# Fitting an antibody to a helical face of Rpo4

The surface this antibody covers is mostly helical, with exposed hydrophobic side chains set among acidic and basic ones. It belongs to the DNA-directed RNA polymerase subunit Rpo4 from unclassified Theionarchaea.

Target sequence: MVGKRIRKREPLTLSEVKEILSSRRDIGELLYEQGIALDHARKFARLNLEDAQNLVKELTEAGVREDLACKLADIFPQSVQEIHMLFSKERFTADPKELEKIMAIIEKYGES

Starting antibody Fv: VH: EVQLVQSGAEVKKPGESLKISCKGSGYSFSFFAIAWVRQMPGKGLEWMGMIGPLFSETRYSPSFQGQVTISADKSITTAYLQWSSLKASDTAMYYCARRGNGRIPAFAYWGQGTLVTVSS VL: DIVMTQTPLSSPVTLGQPASISCRSSQSLVDSYGDTRLSWLQQRPGQPPRLLIYKASNRFSGVPDRFSGSGAGTDFTLKISRVEAEDVGVYYCMQTIQLPSTFGGGTKVEIK

Folding the sequences together gives this model.
């Protein structure tokens, strides 16, 4: 589909938002709302682009819904409890062994 | 590692068309703008224009607007610079360059260059 | 368009001695985030340009510490503390605050 570029429902990490909007600013002026989004992403993105993308990929391969994987990369939780709270709010089910596996994946990106 | 690999040198005649390429690897191609920079023999650097590959947004220097076409193909991570009808004055070295990450608002990565020679 | 004026045009330097290159912009290069969108590039003979300094004073990865940048607003300086043979080439300042991006005219550093 030539020219089909809409990503309205594709989830993005803050690291991705940061890079996309930084590049767009280099091409031209950002819209007001885009500037606000860039400011937020510059302040709160925890991981560099490559690490954020790799973390999301590993989480989705482990069975985490992609939108939740992006939220996990942004939140960068420190405990299984934090993961469980996110999943409960999002009606996503994972048993304790799955939560520990997810936490272990996230921990690989710590202090990077 | 981030790499930009450009197509090889070209020898052309005035009036011929040309499309040169810049293949990016080692990064998420769609997320970073690619600029094209001209260097005429013995001269300085000139920014020609830039493309954001995600939405194919292009911006041209006024000096190059209507003279060249910048495009990209995300599926093969390649940006292009194209002339429909070359002139002898298009003889130059052409570089592609990628912007740095969000902390580096500069062109951090450069291709090796493509020499274009246009002569009768 | 923002005009970037470099001086000198040529800088012959004795090996091991310092070199200093000036760049002046026709308007402020400070963006809305407080970042100075001034970079320095090195072009060795027969090679593509290479990023040395971004945001006026930050060395890019792999750039030796004998290169330093300074300045603010509209007046900028690149210094090489001890010129080595490999430093021969043309140095350009570049602004990325407005399109079209513009370069200084270049300063050729040579060993005399």
């Amino acid at each position: 589909m030539v020219g089909k570029r809409i990503r309205k429902r594709e989830p993005l990490t803050l690291s991705e938002v940061k890079e996309i909007l930084s590049s767009r600013r280099d091409i031209g002026e950002l819209l007001y709302e885009q500037g606000i989004a860039l400011d937020h992403a510059r302040k709160f993105a925890r991981l560099n682009l490559e690490d954020a993308q790799n973390l999301v990929k590993e989480l989705t391969e482990a069975g985490v819904r992609e939108d939740l994987a992006c939220k996990l990369a942004d939140i960068f939780p420190q405990s299984v409890q934090e993961i469980h709270m996110l999943f409960s709010k999002e009606r996503f089910t994972a048993d304790p062994k799955e939560l520990e596996k997810i936490m272990a994946i996230i921990e690989k990106y710590g202090e990077s | 590692e981030v790499q930009l690999v450009q197509s090889g040198a070209e020898v052309k005649k005035p009036g011929e068309s040309l499309k040169i390429s810049c293949k990016g690897s080692g990064y998420s191609f769609s997320f970073f703008a690619i600029a094209w920079v001209r260097q005429m023999p013995g001269k300085g650097l000139e920014w020609m224009g830039m493309i954001g590959p995600l939405f194919s947004e292009t911006r041209y220097s006024p000096s190059f607007q209507g003279q060249v076409t910048i495009s990209a193909d995300k599926s093969i991570t390649t940006a292009y610079l194209q002339w429909s009808s070359l002139k002898a004055s298009d003889t130059a070295m052409y570089y592609c360059a990628r912007r740095g990450n969000g902390r580096i608002p500069a062109f951090a990565y450069w291709g090796q260059g493509t020499l274009v020679t246009v002569s009768s | 368009d923002i005009v970037m004026t470099q001086t000198p045009l040529s800088s012959p330097v004795t090996l091991g001695q310092p070199a200093s290159i000036s760049c002046r912009s026709s308007q402020s290069l400070v963006d809305s985030y407080g970042d100075t969108r001034l970079s320095w590039l090195q072009q060795r003979p027969g090679q593509p340009p290479r990023l040395l300094i971004y945001k006026a004073s930050n060395r890019f990865s792999g750039v030796p510490d004998r290169f330093s940048g300074s300045g603010a607003g509209t007046d900028f300086t690149l210094k090489i503390s001890r010129v080595e043979a490999e430093d021969v080439g043309v140095y350009y300042c570049m602004q990325t605050i407005q399109l079209p991006s513009t370069f200084g005219g270049g300063t050729k550093v040579e060993i005399k």

Binder residues carry the label VH or VL and are numbered sequentially along each chain. All structures and outcomes here are computed rather than measured, so real binding may differ.

## 1. VH Leu54Glu

Problem: VH Leu54, in CDR-H2, rests against target Ile20. What happens if it becomes an acid?

Solution: Predicted binding is about unchanged, and the start remains the working design. The variant has no reliable pose, so contacts cannot explain the tolerance.

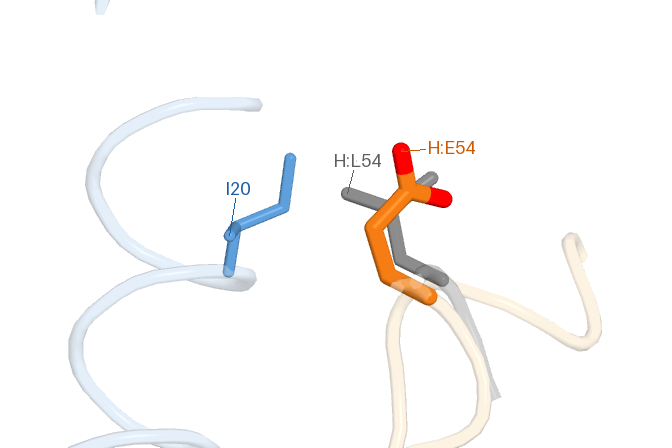
VH Leu54Glu beside target Ile20, with the old side chain gray, the new one orange and the target's residues blue. These views use one predicted model apiece and draw its polar contacts as dashes; only those that persist from model to model count as bonds in the text.

## 2. VH Phe31Tyr

Problem: In CDR-H1, VH Phe31 lies against target Glu16, Ile20 and Leu49, while its backbone hydrogen-bonds to Ser23. What does adding a hydroxyl do?

Solution: It is predicted to boost binding, and the edit is kept. Tyrosine retains the packing and hydrogen-bonds to target Glu16, which probably outweighs losing the backbone bond.

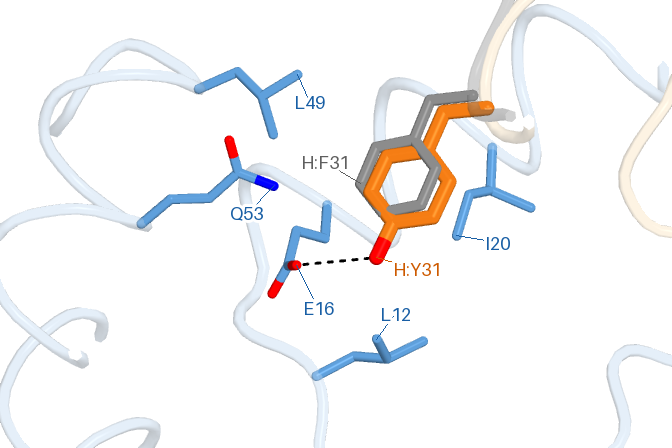
VH Phe31Tyr among target Glu16, Ile20 and Leu49.

## 3. VH Gly102Ser

Problem: VH Gly102, in CDR-H3, makes a backbone hydrogen bond to target Glu19. How does a small polar side chain fare here?

Solution: This is a predicted gain, and it joins the working design. Serine keeps that bond, adds its own to target Glu19 and touches Lys18. These seem to compensate for losses elsewhere, including the salt bridge from VL Asp35 to target Arg42.

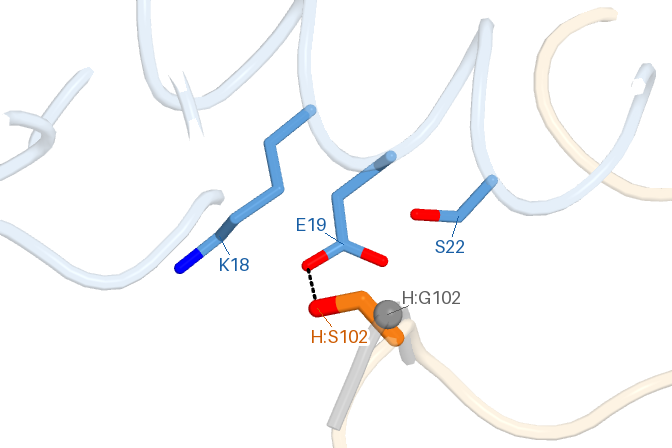
VH Gly102Ser near target Lys18, Glu19 and Ser22.

## 4. VH Tyr31Phe and VL Tyr33Asp

Problem: VH Tyr31 hydrogen-bonds to target Glu16. VL Tyr33, in CDR-L1, lies against target Arg25, Leu38 and Arg42 and hydrogen-bonds to Asp39. What if both tyrosines are replaced?

Solution: The pair is expected to hurt and is set aside. VL Asp33 forms salt bridges with both arginines but gives up the ring's packing and hydrogen bond, while VH Phe31 loses the bond to target Glu16. Design 2 suggests that the reversion contributes, leaving the aspartate's own effect uncertain.

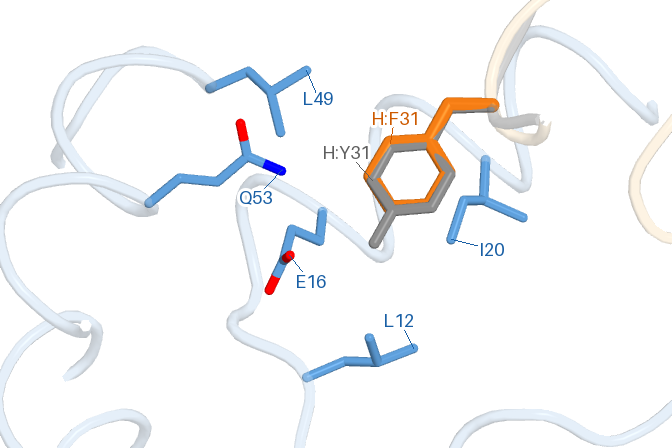
VH Tyr31Phe with target Glu16, Ile20 and Leu49.

## 5. VH Gly52Lys

Problem: VH Gly52, in CDR-H2, only grazes target Ile27. What follows from putting lysine there?

Solution: A large predicted loss follows, so glycine stays. No dependable pose emerges, but one possibility is that the charge lands unfavorably between hydrophobic Ile27 and positive Arg24 on the target.

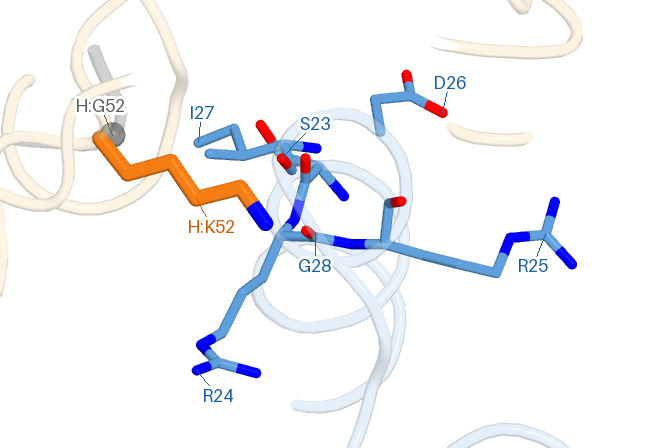
VH Gly52Lys laid onto the earlier design's pose, near target Ser23, Arg24 and Ile27.

## 6. VH Ala33Ile

Problem: VH Ala33, in CDR-H1, touches target Ile27 and makes a backbone hydrogen bond to Ser23. How does a larger, branched side chain compare?

Solution: By the model, this design is more likely to bind, and it becomes the working design. Isoleucine packs against both target residues, and the backbone bond to Ser23 now comes from VH Tyr31. A few neighboring contacts come and go, but fuller packing against the helix is the likely benefit.

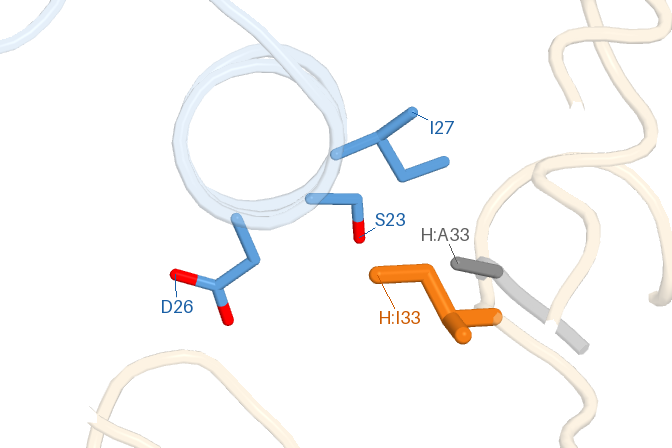
VH Ala33Ile facing target Ser23, Asp26 and Ile27.

## 7. VH Tyr31Ile

Problem: VH Tyr31 now covers target Glu16, Ile20 and Leu49, with hydrogen bonds to Glu16 and Ser23. What does isoleucine do in its place?

Solution: It is predicted to diminish binding sharply, and tyrosine stays. Isoleucine reaches the same patch, plus target Glu19, but makes neither hydrogen bond. Hydrophobic contact alone appears to be a poor substitute.

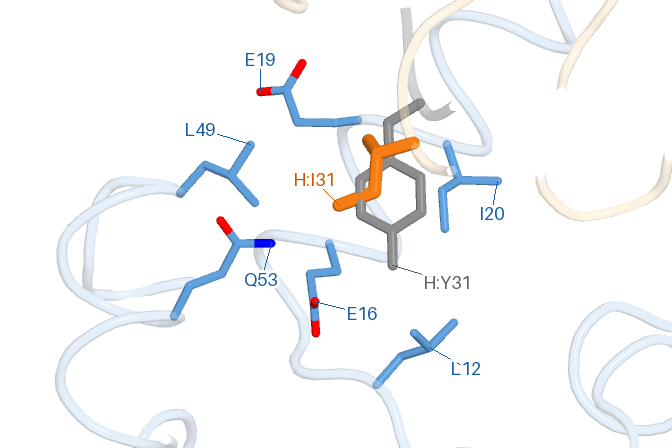
VH Tyr31Ile among target Glu16, Glu19, Ile20 and Leu49.

## 8. VH Tyr31Asn

Problem: VH Tyr31 offers target Glu16 a hydroxyl, and Ile20 and Leu49 a ring. How does a small amide compare?

Solution: The design is far less likely to bind, by the model, and is dropped. Its pose is uncertain, though asparagine is plausibly too short and polar to cover the hydrophobic patch.

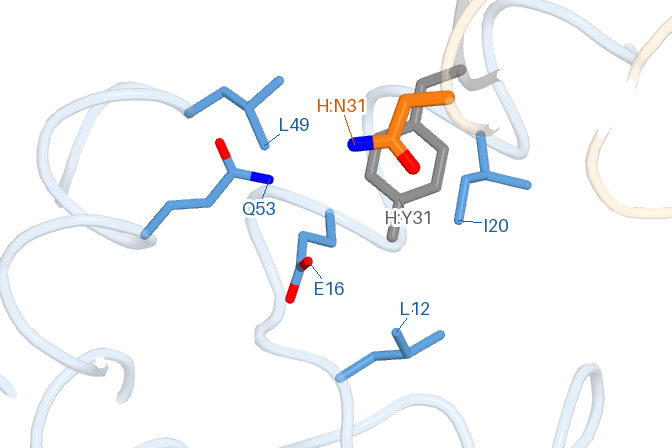
VH Tyr31Asn near target Glu16, Ile20 and Leu49.

## 9. VH Arg59Lys and VL Tyr33Arg

Problem: VH Arg59, in CDR-H2, touches target Ile27 and hydrogen-bonds to its backbone. VL Tyr33 contacts target Arg25, Leu38, Asp39 and Arg42. What do these edits do together?

Solution: They give a predicted loss, and neither is kept. VH Lys59 retains the packing without the hydrogen bond. VL Arg33 loses the bond to target Asp39 and brings positive charge near Arg25 and Arg42. Either edit could be responsible.

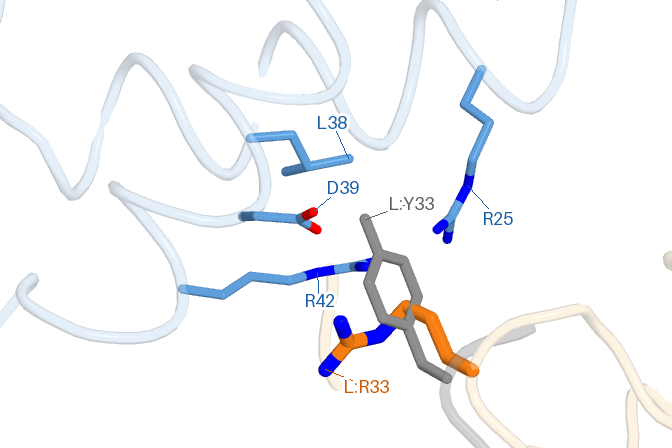
VL Tyr33Arg with target Arg25, Leu38, Asp39 and Arg42.

## 10. VH Tyr31Asp and VH Glu57Trp

Problem: VH Tyr31 sits on the patch around target Glu16. VH Glu57, in CDR-H2, forms a salt bridge with target Arg24 and touches Ile27. What if the ring becomes an acid and the acid a ring?

Solution: The combination is expected to hurt greatly, so the working design stands. With no trustworthy pose, repulsion from target Glu16 and removal of the salt bridge are only candidate causes, which this design cannot separate.

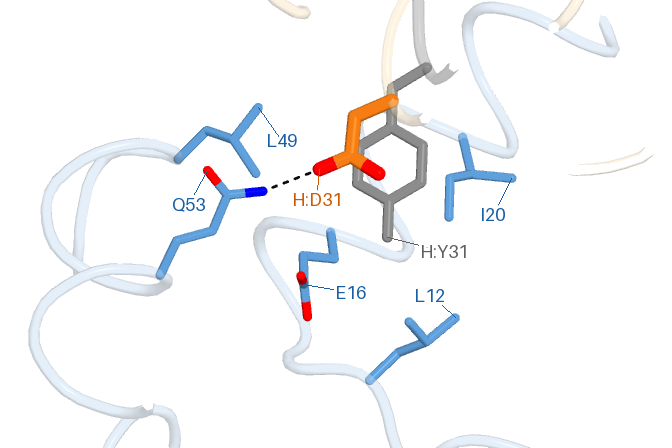
VH Tyr31Asp beside target Glu16, Ile20 and Leu49.

## 11. VH Gly52Phe and VH Arg103Asp

Problem: VH Gly52 scarcely reaches target Ile27, and VH Arg103, in CDR-H3, has no consistent partner. What comes of adding a ring at one and reversing the charge at the other?

Solution: Together they are expected to help, and both are carried forward. VH Phe52 lies across target Ile20, Ser23, Arg24 and Ile27, whereas VH Asp103 finds no stable contact. The ring is the likelier contributor, though neither edit is tested alone. Its fit suggests that lysine's difficulty in design 5 lies more in charge than in size.

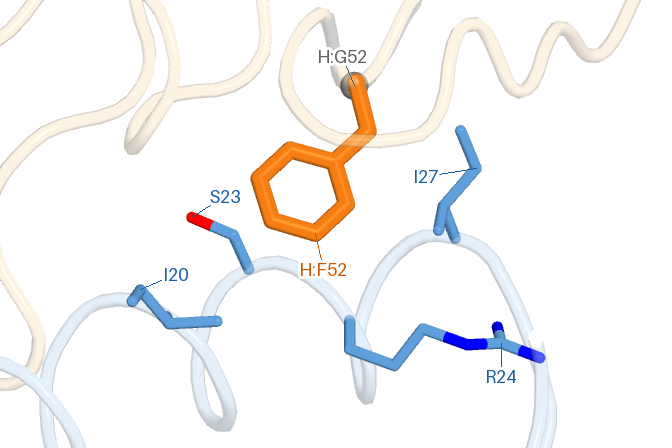
VH Gly52Phe with target Ile20, Ser23, Arg24 and Ile27.

## 12. VH Phe55Val

Problem: VH Phe55, in CDR-H2, leans on target Ile6. What does shrinking it do?

Solution: Little change in binding is predicted, and phenylalanine stays. Valine only brushes target Gly3 and Arg24. Salt bridges form from VH Asp103 to target Lys18 and from VL Asp35 to target Arg42, while VH Glu57 loses its bridge to target Arg24. These shifts may cancel out.

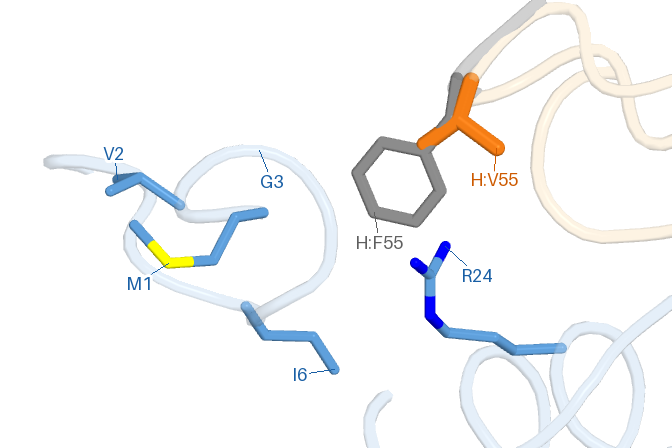
VH Phe55Val near target Gly3, Ile6 and Arg24.

## 13. VH Phe32Val and VH Asn101Tyr

Problem: VH Phe32, in CDR-H1, covers target Glu19 and Leu49. VH Asn101, in CDR-H3, just skims that glutamate. What happens when the aromatic ring switches loops?

Solution: The swap is predicted to diminish binding and is not adopted. VH Tyr101 takes over both contacts, VH Val32 hardly meets the target, and VH Tyr27 gains contact with target Gln53. The contacts do not readily explain the loss.

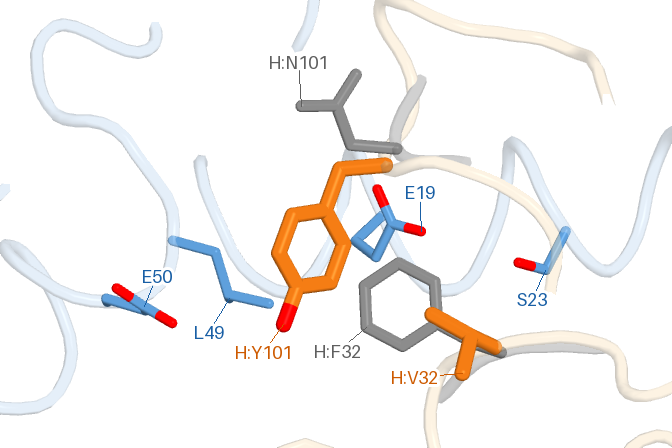
VH Phe32Val and VH Asn101Tyr near target Glu19, Ser23 and Leu49.

## 14. VH Tyr31Ile

Problem: VH Tyr31 still covers target Glu16, Ile20 and Leu49 and bonds to Glu16 and Ser23. How does isoleucine fare with VH Phe52 and VH Asp103 present?

Solution: It is again a predicted loss, though milder than in design 7, and tyrosine stays. Isoleucine touches target Ile20 and Leu49 but loses Glu16. This time the backbone bond to target Ser23 survives, which may soften the cost.

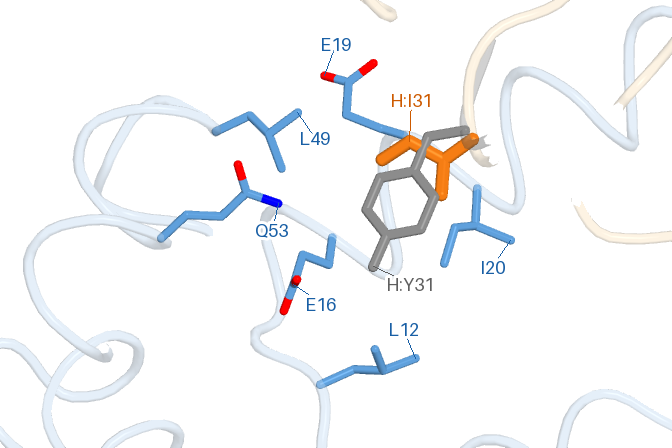
VH Tyr31Ile with target Glu16, Glu19, Ile20 and Leu49.

## What this surface wants

The best design overall is design 11, a large predicted gain over the start, with a confidently modelled interface. It carries Phe31Tyr, Ala33Ile, Gly52Phe, Gly102Ser and Arg103Asp, all in VH.

Final sequence: VH: EVQLVQSGAEVKKPGESLKISCKGSGYSFSYFIIAWVRQMPGKGLEWMGMIFPLFSETRYSPSFQGQVTISADKSITTAYLQWSSLKASDTAMYYCARRGNSDIPAFAYWGQGTLVTVSS VL: DIVMTQTPLSSPVTLGQPASISCRSSQSLVDSYGDTRLSWLQQRPGQPPRLLIYKASNRFSGVPDRFSGSGAGTDFTLKISRVEAEDVGVYYCMQTIQLPSTFGGGTKVEIK

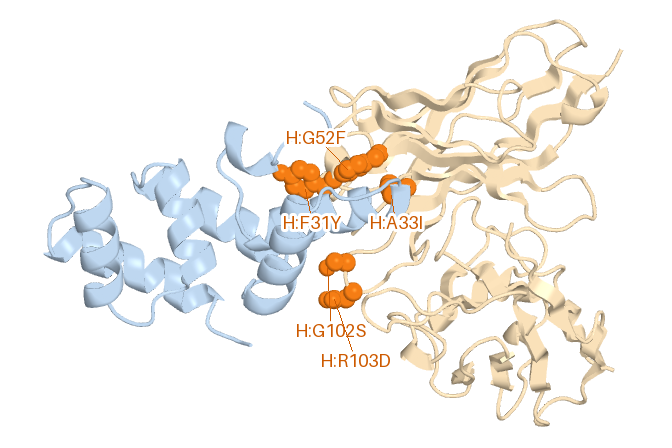
The final complex, with the target pale blue, the binder pale orange and side chains that differ from the start as orange spheres.

The predictions favor hydrophobic packing along the target helix bearing Ile20, Ser23 and Ile27, with polar contacts around it. They prefer tyrosine at VH 31, whose ring packs while its hydroxyl reaches target Glu16, a branched hydrophobe at VH 33, and a small hydrogen-bond donor at VH 102 facing target Glu19. An aromatic ring at VH 52 is also favored, at least alongside VH Asp103.

The modelled interface further rests on VH Phe32, VH Glu57, VH Arg59 and VL Tyr33, each edited only in pairs, and on untested salt bridges from VH Arg99 and VL Arg37 to target Asp26. VH 54 and VH 55 each tolerate the one substitution tried. The predictions argue against nonaromatic residues at VH 31, lysine at VH 52 and, more tentatively, trading the ring at VL 33 for a charge.